A binder for this site had to cover exposed nonpolar side chains while also satisfying the charges around them. The target, a carboxypeptidase regulatory-like domain-containing protein from Gammaproteobacteria, presented tryptophans and a methionine, a neighboring arginine, acidic loops and a largely hydrophobic helix. Nothing here was measured: every structure and outcome was a computed prediction.

The target sequence: MSISTKVAYLLMTALTLSACVPYPHSVTRNPAIEGRVLSAETGQAVADARIELDISSDESWRYETRSDAEGRFAFAEHRDYRLYALLADGPQCWTTLSISAPGYHARRCMWTSTYWCSSEPMKLPRLTLQPEYIGSPEEETPDNLWRCIESAKEQAH

The starting design, a 92-residue minibinder: HHKRTRKEEDEIYKKFQELMEKDKALRFLLKIAVPILLHHINQLIMAYVLEGNPSPETVIKYITKIIIDIGIIAYLIKKIKEVKQEVEALKQ

Predicted structure:
Amino acid sequence: MSISTKVAYLLMTALTLSACVPYPHSVTRNPAIEGRVLSAETGQAVADARIELDISSDESWRYETRSDAEGRFAFAEHRDYRLYALLADGPQCWTTLSISAPGYHARRCMWTSTYWCSSEPMKLPRLTLQPEYIGSPEEETPDNLWRCIESAKEQAH
Amino acid sequence: HHKRTRKEEDEIYKKFQELMEKDKALRFLLKIAVPILLHHINQLIMAYVLEGNPSPETVIKYITKIIIDIGIIAYLIKKIKEVKQEVEALKQ
């Protein structure tokens, strides 16, 4: 057994135990997202609605924006730049889009990915908010937690 | 067809948060378990390479550790898949 072989094994052992491989790369936090917020009652744009984007993967990120006068909102793509790769990496990604405005019931859209966050740009369908004064508050929340996600997949085609 | 109340949506959101924390914990354990498996494999290799003819007791010791490590990793992967199935069930 040569000394070079023993040194090579010791170096491989140390590298394996570190669980970190030097490798500059990037992962996606969120893709570019755009959408529009409307009143479910009138069909009119909801201006200055608060749109919050929560991304939960191996780390968590939060972004916020406001709708414009036409009810439009957008998030730019965000990436996370890393210098090392971790062995056994590849976390799930759970993303929540929360929409709220005074006088309306809050609404959430939620989607998942099984291996890192998707980088594919998303055009969300028109998202409606129910006014608070219509019916019972607990029965006025849309039964479509995933509908924004399903429509986004259809539009991607 | 089924409409959810705001209370029902908040409960689903809380369950997603719980599942995401479970997924993070399971993946953290997997990130620890894989290097441990690789270390035990390397120890077995080094026993043969550096010592030439390791005792049967040494070989059995490291093989047993490797089997346990594989069992732990397989269990963690199974639990991660179960979390994914629970997420899909909540989407209904």
């Amino acid at each position: 057994m040569s000394i070079s072989t023993k040194v090579a094994y010791l170096l491989m052992t140390a590298l394996t135990l570190s669980a970190c491989v030097p490798y500059p790369h990037s992962v996606t936090r969120n893709p570019a997202i755009e959408g529009r917020v409307l009143s479910a009652e009138t069909g009119q744009a909801v201006a200055d609605a608060r749109i919050e984007l929560d991304i939960s993967s191996d780390e968590s990120w939060r972004y916020e924006t406001r709708s414009d006068a036409e009810g439009r909102f957008a998030f730019a793509e965000h990436r996370d730049y890393r210098l090392y790769a971790l062995l056994a990496d590849g976390p799930q990604c759970w993303t929540t889009l929360s929409i709220s405005a005074p006088g309306y019931h809050a609404r959430r859209c939620m989607w998942t990915s099984t291996y890192w966050c998707s980088s594919e740009p998303m055009k969300l369908p028109r998202l409606t908010l129910q006014p608070e004064y219509i019916g019972s508050p607990e029965e006025e929340t849309p039964d479509n937690l995933w509908r924004c996600i399903e429509s986004a997949k259809e539009q991607a085609h | 067809h089924h409409k959810r109340t705001r209370k029902e949506e908040d409960e689903i959101y809380k369950k997603f948060q719980e599942l995401m924390e479970k997924d993070k914990a399971l993946r953290f354990l997997l990130k620890i378990a894989v290097p441990i498996l690789l270390h035990h494999i390397n120890q077995l290799i080094m026993a043969y390479v550096l010592e030439g003819n390791p005792s049967p007791e040494t070989v059995i010791k490291y093989i047993t550790k490797i089997i346990i490590d594989i069992g732990i990793i397989a269990y963690l992967i199974k639990k991660i898949k179960e979390v994914k199935q629970e997420v899909e069930a909540l989407k209904q």

The binder's first helix supplied most of the interface, helped by its N-terminal loop and the end of its second helix. Each candidate was made from the best design so far, the incumbent, and compared with it. Mutated residues always belong to the binder, and the partners they touch to the target.

The first candidate combined Lys3 to Glu, Arg6 to Asn, Asp10 to Ala and Asp23 to Tyr. Lys3 had no regular partner, Arg6 lay against target His105 and Pro137, Asp10 formed a salt bridge with Arg108, and Asp23 hydrogen-bonded to Gln92. On this prediction, the mutations would make binding weaker, so the start remained the incumbent. The candidate could not be placed reliably on the target. Losing polar partnerships was a plausible cause, though no single mutation could be blamed.

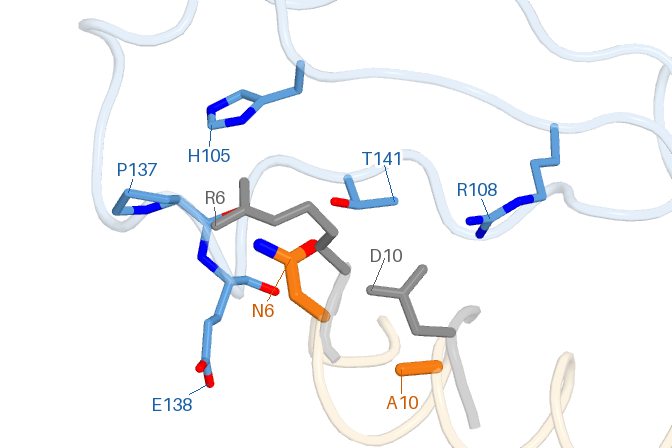
Arg6 to Asn and Asp10 to Ala, overlaid on the incumbent's pose near target His105, Arg108 and Pro137, with old side chains gray, new ones orange and target residues blue. Here and below, any dashes link polar atoms that lie close in one sampled model; the text follows the consensus of the predictions, so the two can differ.

Next came Arg4 to Asn and Phe16 to Lys. Arg4 only grazed the target's acidic loop around Glu138, whereas Phe16 rested on Trp94, Met110 and Trp146. The model indicated essentially unaltered binding, and the incumbent stayed. Lys16 kept only Trp94, and the binder shifted, losing the Asp10 salt bridge but bringing Tyr13 onto target Trp94 and Met20 onto Gln92. The gains may have offset the losses.

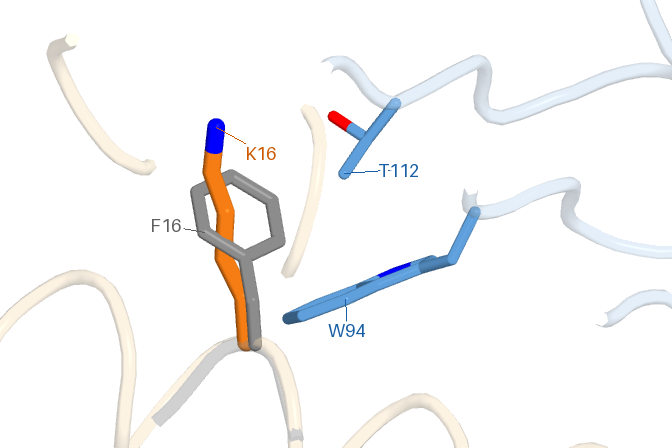
Phe16 to Lys near target Trp94 and Thr112, with the old binder overlaid on the new pose.

The third candidate carried His2 to Ser, Arg6 to Pro, Leu38 to Phe and Leu50 to Met. His2 was free, Arg6 met target His105 and Pro137, Leu38 brushed Thr16, and Leu50 touched Met1. The predicted effect was roughly neutral, and the set was not kept. In a shifted pose, Pro6 reached target Glu138 and Phe38 reached Leu87, perhaps compensating for a disengaged Met50 and a lost Asp10 salt bridge.

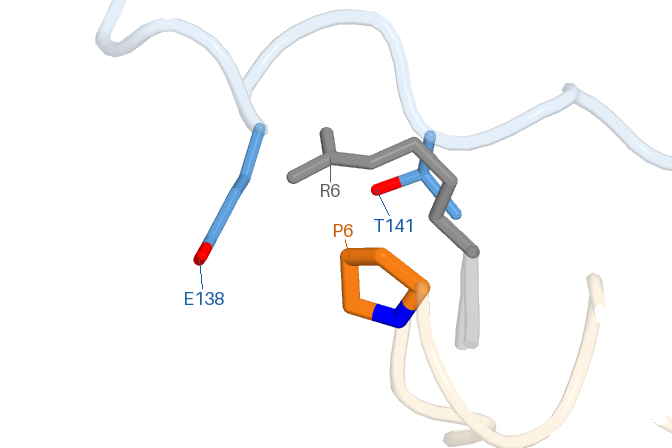
Arg6 to Pro near target Glu138 and Thr141, with the old binder overlaid on the new pose.

Consider Lys31 to Arg with Lys91 to Arg. Lys31 leaned on target Leu86, while Lys91, on the second helix, hydrogen-bonded to Thr112 and the Trp146 backbone. The pair did not appreciably change predicted binding and was set aside. Both arginines retained those partners, as might be expected when one long, positive side chain replaces another.

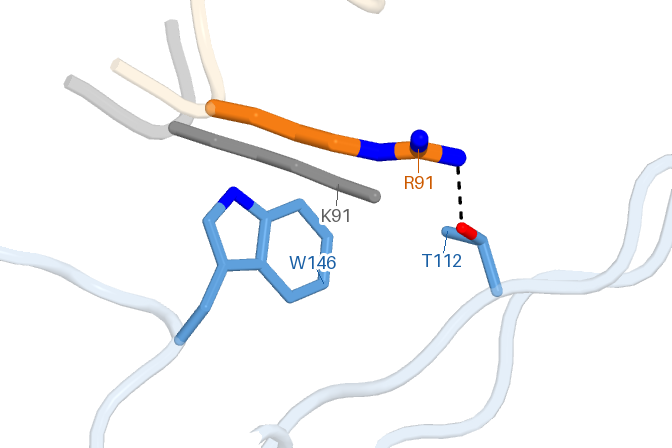
Lys91 to Arg beside target Thr112 and Trp146.

Lys3 to His, Ile12 to Val, His39 to Phe and Asn53 to Asp followed. Ile12 touched target Leu145 and His39 skimmed Leu17; the two loop residues had no lasting partners. Computed affinity turned out about the same, leaving the incumbent in place. Val12 and Phe39 lost their contacts, and His3 just reached target Glu140 and Thr141, suggesting that these peripheral contacts mattered little here.

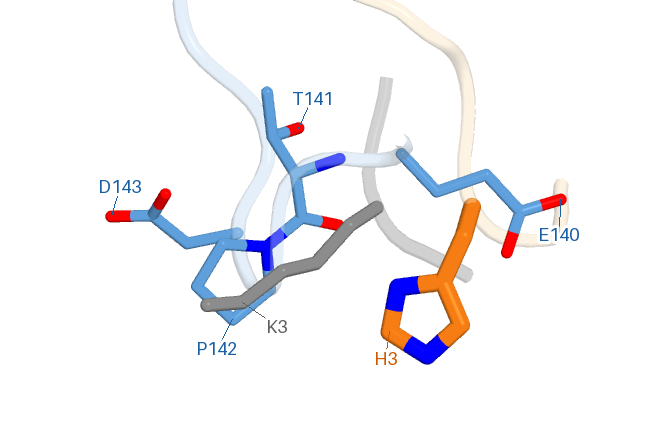
Lys3 to His beside the target loop from Glu140 to Asp143.

The sixth candidate joined Lys3 to His with Glu9 to Asn, Phe16 to Asn and Arg27 to Asn. Lys3 was unengaged, Glu9 touched target Thr141, Phe16 covered Trp94, Met110 and Trp146, and Arg27 lay on Pro91. On this prediction, binding would be stronger, and all four mutations entered the new incumbent. His3 met target Glu138 and Glu140, Asn9 met Leu145, Asn16 kept Trp94 and Met110, and Asn27 made only glancing contact. Binder Asp23 also gained a hydrogen bond to Trp94. Removing Glu9's negative charge near an acidic loop may have helped, but that mutation was never isolated.

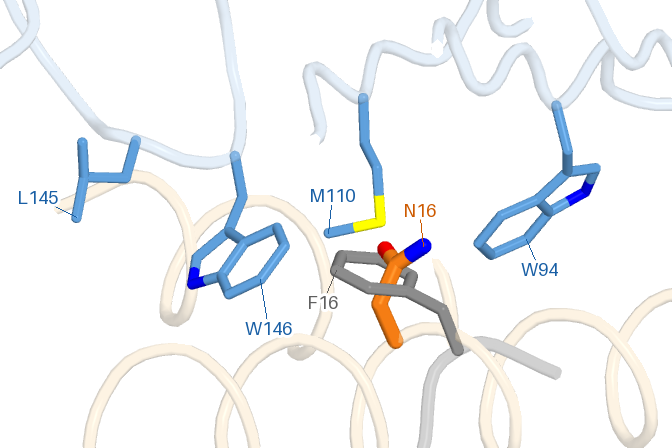
Phe16 to Asn among target Trp94, Met110, Leu145 and Trp146.

Arg4 to Tyr, Gln17 to Met and Val87 to Leu were tried on this background. Arg4 brushed the acidic loop, Gln17 brushed target Thr96, and Val87 sat against Trp94 and Thr112. Model output pointed to impaired binding, and the candidate was dropped. A larger leucine might have crowded Trp94, but there was no dependable pose to confirm this.

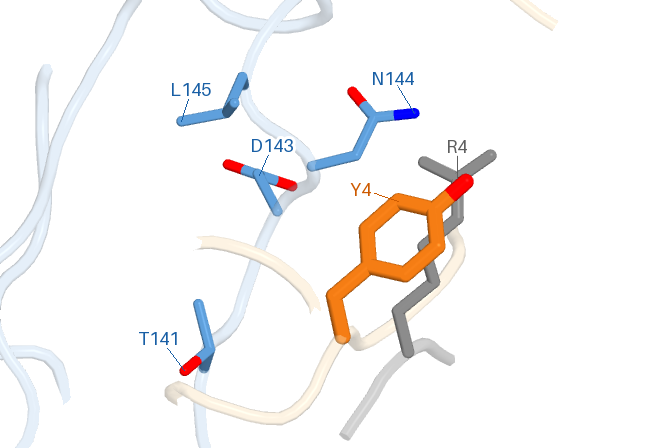
Arg4 to Tyr near target Thr141, Asp143, Asn144 and Leu145.

The eighth candidate paired Asp10 to Gly with Met20 to Thr. Asp10 bridged to target Arg108, and Met20 lay on Trp94. The prediction was strongly unfavorable, so the incumbent stood. No trustworthy complex emerged. Glycine and beta-branched threonine are both poorer helix formers than the residues they replaced, so the pair may have loosened the helix as well as removing contacts.

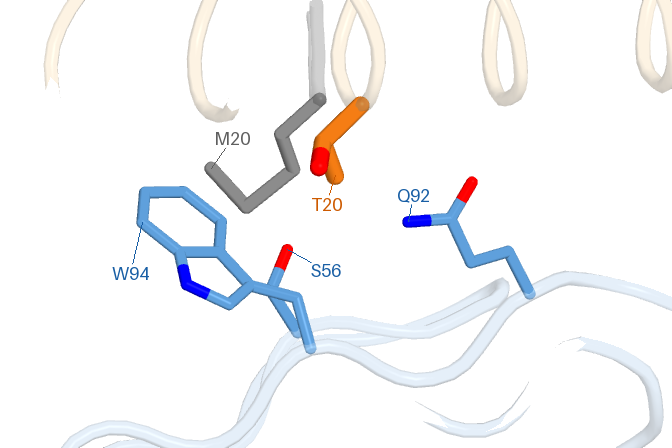
Met20 to Thr near target Ser56, Gln92 and Trp94.

Now take Arg6 to Pro, Lys31 to Arg and Lys84 to Ile. In the incumbent, Arg6 touched target His105, Lys31 formed a salt bridge with Asp89, and Lys84 rested on Gln92 and Thr114. Together the mutations helped predicted binding and were carried forward. The binder shifted, with Pro6 lying along target Pro137 through Thr141 and Ile84 keeping the lysine's partners. Arg31 bridged both Asp58 and Asp89 while touching Leu86. Arginine's broad guanidinium group suits neighboring carboxylates, but Pro6 and Arg31 had each appeared in a neutral candidate, so the gain probably depended on Ile84, the combination or the changed background.

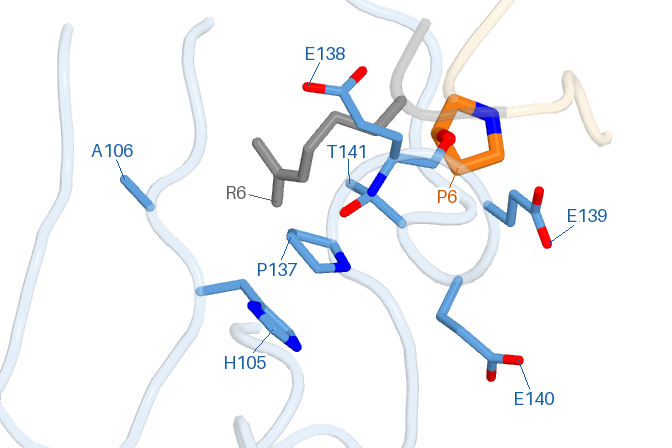
Arg6 to Pro beside target His105 and the loop from Pro137 to Thr141.

The tenth candidate restored two starting residues through Pro6 to Arg and Asn16 to Phe. Pro6 lined the acidic loop, and Asn16 by then touched target Trp94, Met110 and Trp146. Predicted affinity turned out higher, making this the incumbent. Arg6 contacted target His105, Pro137 and Thr141, with a main-chain hydrogen bond to Pro137. Phe16 added Thr112, and binder Asp10 regained its bridge to Arg108. An aromatic ring plausibly covered the nonpolar patch better than a small amide. Both restored residues had earlier been removed in improving candidates, a reminder that a favorable set need not consist of individually favorable mutations.

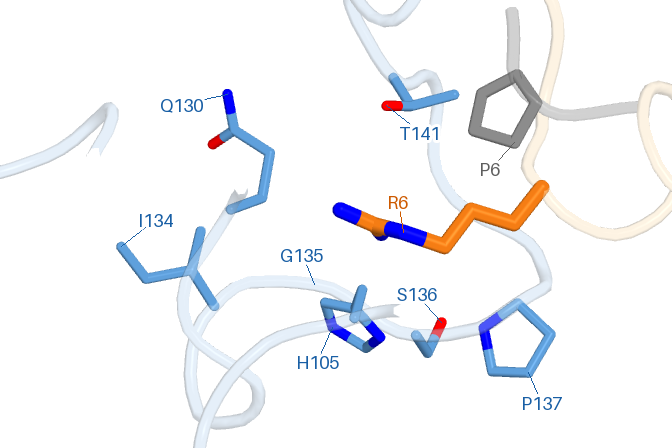
Pro6 to Arg near target His105, Pro137 and Thr141.

Arg6 to Ser, Pro35 to Met and Met46 to Phe came next. Arg6 held the contacts just described, Pro35 sat on target Leu17, Ser18 and Ala19, and Met46 touched Tyr9. On this prediction, the set would weaken binding, and it was discarded. Ser6 made no lasting contact, Met35 kept only Ser18 and Ala19, and Phe46 stayed on Tyr9. Binder Arg31 also lost its bridge to Asp58. Serine may have been too small to hold the loop, though the other mutations could have contributed.

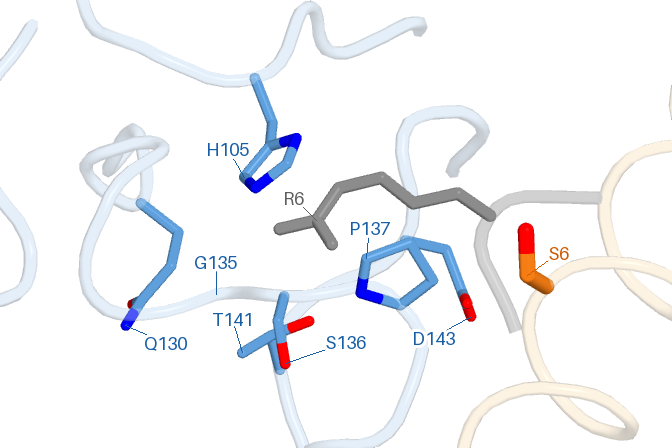
Arg6 to Ser near target His105, Pro137 and Thr141.

The twelfth candidate comprised Thr5 to Val, Lys24 to His and Arg31 to Pro. Binder Thr5 touched target Glu138 and Glu139, Lys24 hydrogen-bonded to Ser56 and Ser60, and Arg31 paired with Asp58 and Asp89. The model reported severely impaired binding, and the incumbent remained. Without a reliable pose the cause was uncertain, but proline at position 31 would remove a charge and could disrupt the middle of the helix. Position 6, at the helix's beginning, was an easier place for a residue lacking a backbone NH.

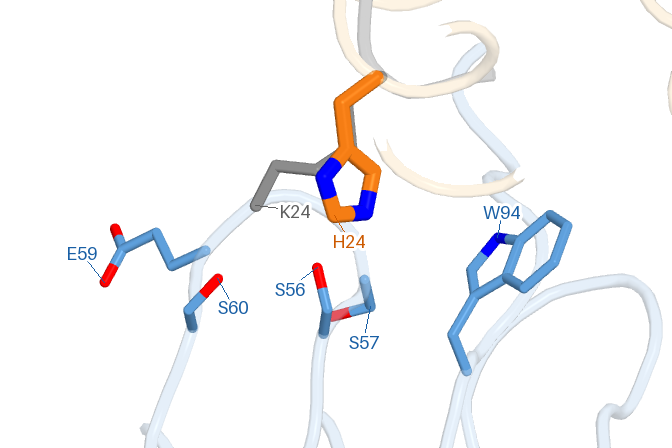
Lys24 to His, overlaid on the incumbent's pose near target Ser56, Ser60 and Trp94.

Lys24 to Asn was then paired with Lys91 to Leu. Lys24 bonded to target Ser56 and Ser60, and Lys91 lay against Trp146. The pair had little predicted effect and was not adopted. Asn24 retained the Ser56 hydrogen bond, and Leu91 touched Met110 and Trp146, so neither charge appeared essential. The Asp10 salt bridge again disappeared without an evident net cost.

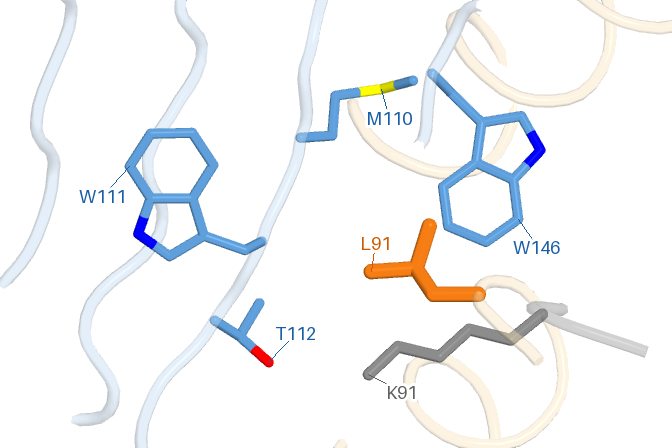
Lys91 to Leu beside target Met110, Trp111, Thr112 and Trp146.

Turn to Asp10 to Trp with Asp23 to Leu. Asp10 paired with target Arg108, while Asp23 both touched and hydrogen-bonded to Trp94. These mutations hurt predicted binding greatly and were rejected. The binder could not be positioned with confidence. Neither replacement could accept hydrogen bonds as a carboxylate does, and their added bulk may have fitted poorly.

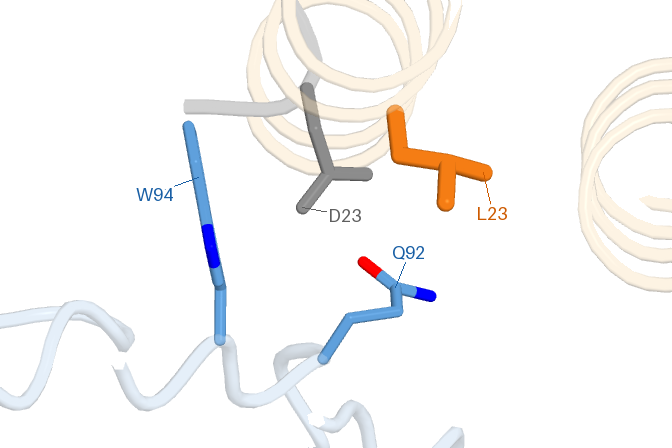
Asp23 to Leu near target Gln92 and Trp94.

The fifteenth candidate introduced Arg31 to Asn, Val87 to Asn and Leu90 to Trp. Arg31 engaged target Asp58, Leu86 and Asp89, Val87 touched Trp94, and Leu90 touched Trp146. Computed affinity turned out far lower, and the incumbent was retained. With no credible pose to inspect, lost charge pairing, a polar amide against Trp94 and crowding at Trp146 all remained possible explanations.

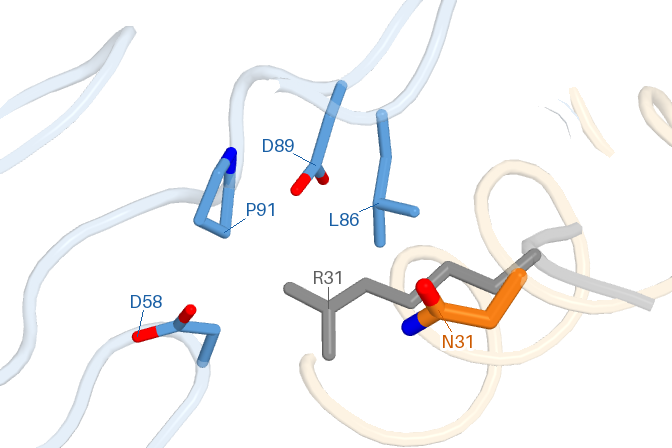
Arg31 to Asn, overlaid on the incumbent's pose near target Asp58, Leu86 and Asp89.

Another candidate combined Thr5 to Lys with Met46 to Phe. Binder Thr5 rested on target Glu138 and Glu139, and Met46 on Tyr9. On this prediction, binding would be weaker, so neither was kept. Lys5 gained a salt bridge to Glu139 and Phe46 added Met12, while binder His3 lost Pro142 and Arg6 lost His105. These contacts did not clearly explain the decline, although an exposed salt bridge often yields little once its charges have shed water.

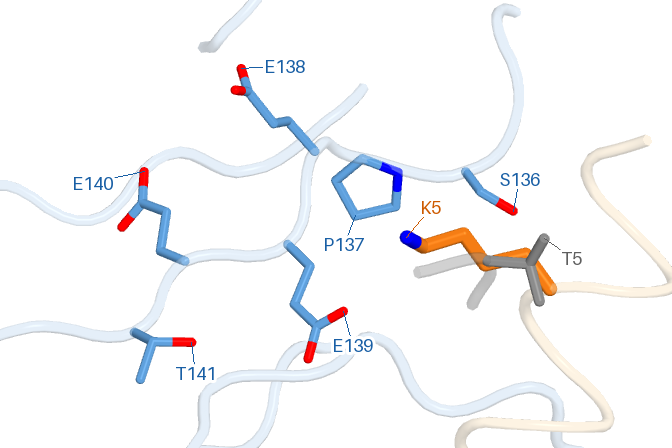
Thr5 to Lys beside the target loop from Ser136 to Thr141.

Met20 to Leu, Asn42 to Gln, Ile84 to Thr and Lys91 to Tyr were tested together. Met20 touched target Ser56 and Trp94, Asn42 hydrogen-bonded to Thr13, Ile84 met Gln92, and Lys91 met Trp146. Model output showed impaired binding, and the incumbent held. Gln42 added a hydrogen bond to target Thr16, Thr84 bonded to Gln92, and Tyr91 to the backbone of Met110 and Trp111. However, Leu20 kept only Trp94, and binder Phe16 and Leu90 both left Trp146. The lost nonpolar packing may have outweighed the new hydrogen bonds.

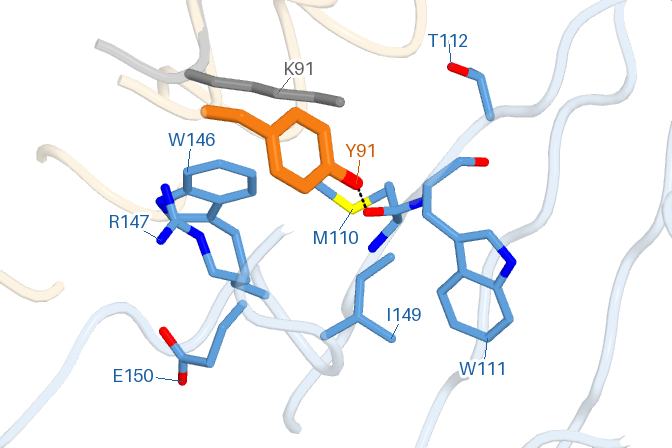
Lys91 to Tyr near target Met110, Trp111, Thr112 and Trp146.

The best design overall was the tenth candidate, predicted to bind far better than the start and with a confidently modelled interface. Its net mutations were Lys3 to His, Glu9 to Asn, Arg27 to Asn, Lys31 to Arg and Lys84 to Ile.

Its sequence: HHHRTRKENDEIYKKFQELMEKDKALNFLLRIAVPILLHHINQLIMAYVLEGNPSPETVIKYITKIIIDIGIIAYLIKKIKEVIQEVEALKQ

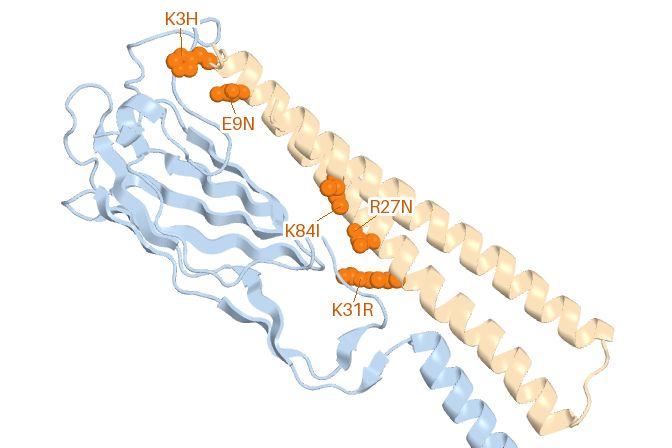
The final complex, with the target pale blue, the binder pale orange and side chains that differ from the start shown as orange spheres.

The predictions favored a nonpolar center, with binder Phe16, Leu19, Met20, Val83, Val87 and Leu90 covering the target patch of Trp94, Met110 and Trp146, and binder Tyr13 alongside. Around it they favored matched polar groups: Asp10 facing target Arg108, Asp23 bonding to Trp94, and Arg31 reaching Asp58 and Asp89. Every candidate that replaced Asp10 fared worse, although each carried other mutations and the bridge itself was sometimes dispensable. At the ends of the interface, the preferred design set Arg6 against target His105 and Pro137, an uncharged Asn9 by the acidic loop, and Pro35, Asn42 and Met46 along the target's helix.

Binder positions 24 and 91 tolerated some substitution, as did position 16 despite its central place. The predictions disfavored combinations that put glycine or proline well inside the first helix, replaced Asp10 or Asp23 with hydrophobic residues, removed the positive charge at 31, altered Val87 or Leu90, or placed phenylalanine at 46. They also gave no reason to trade packing on the target's tryptophans for extra hydrogen bonds.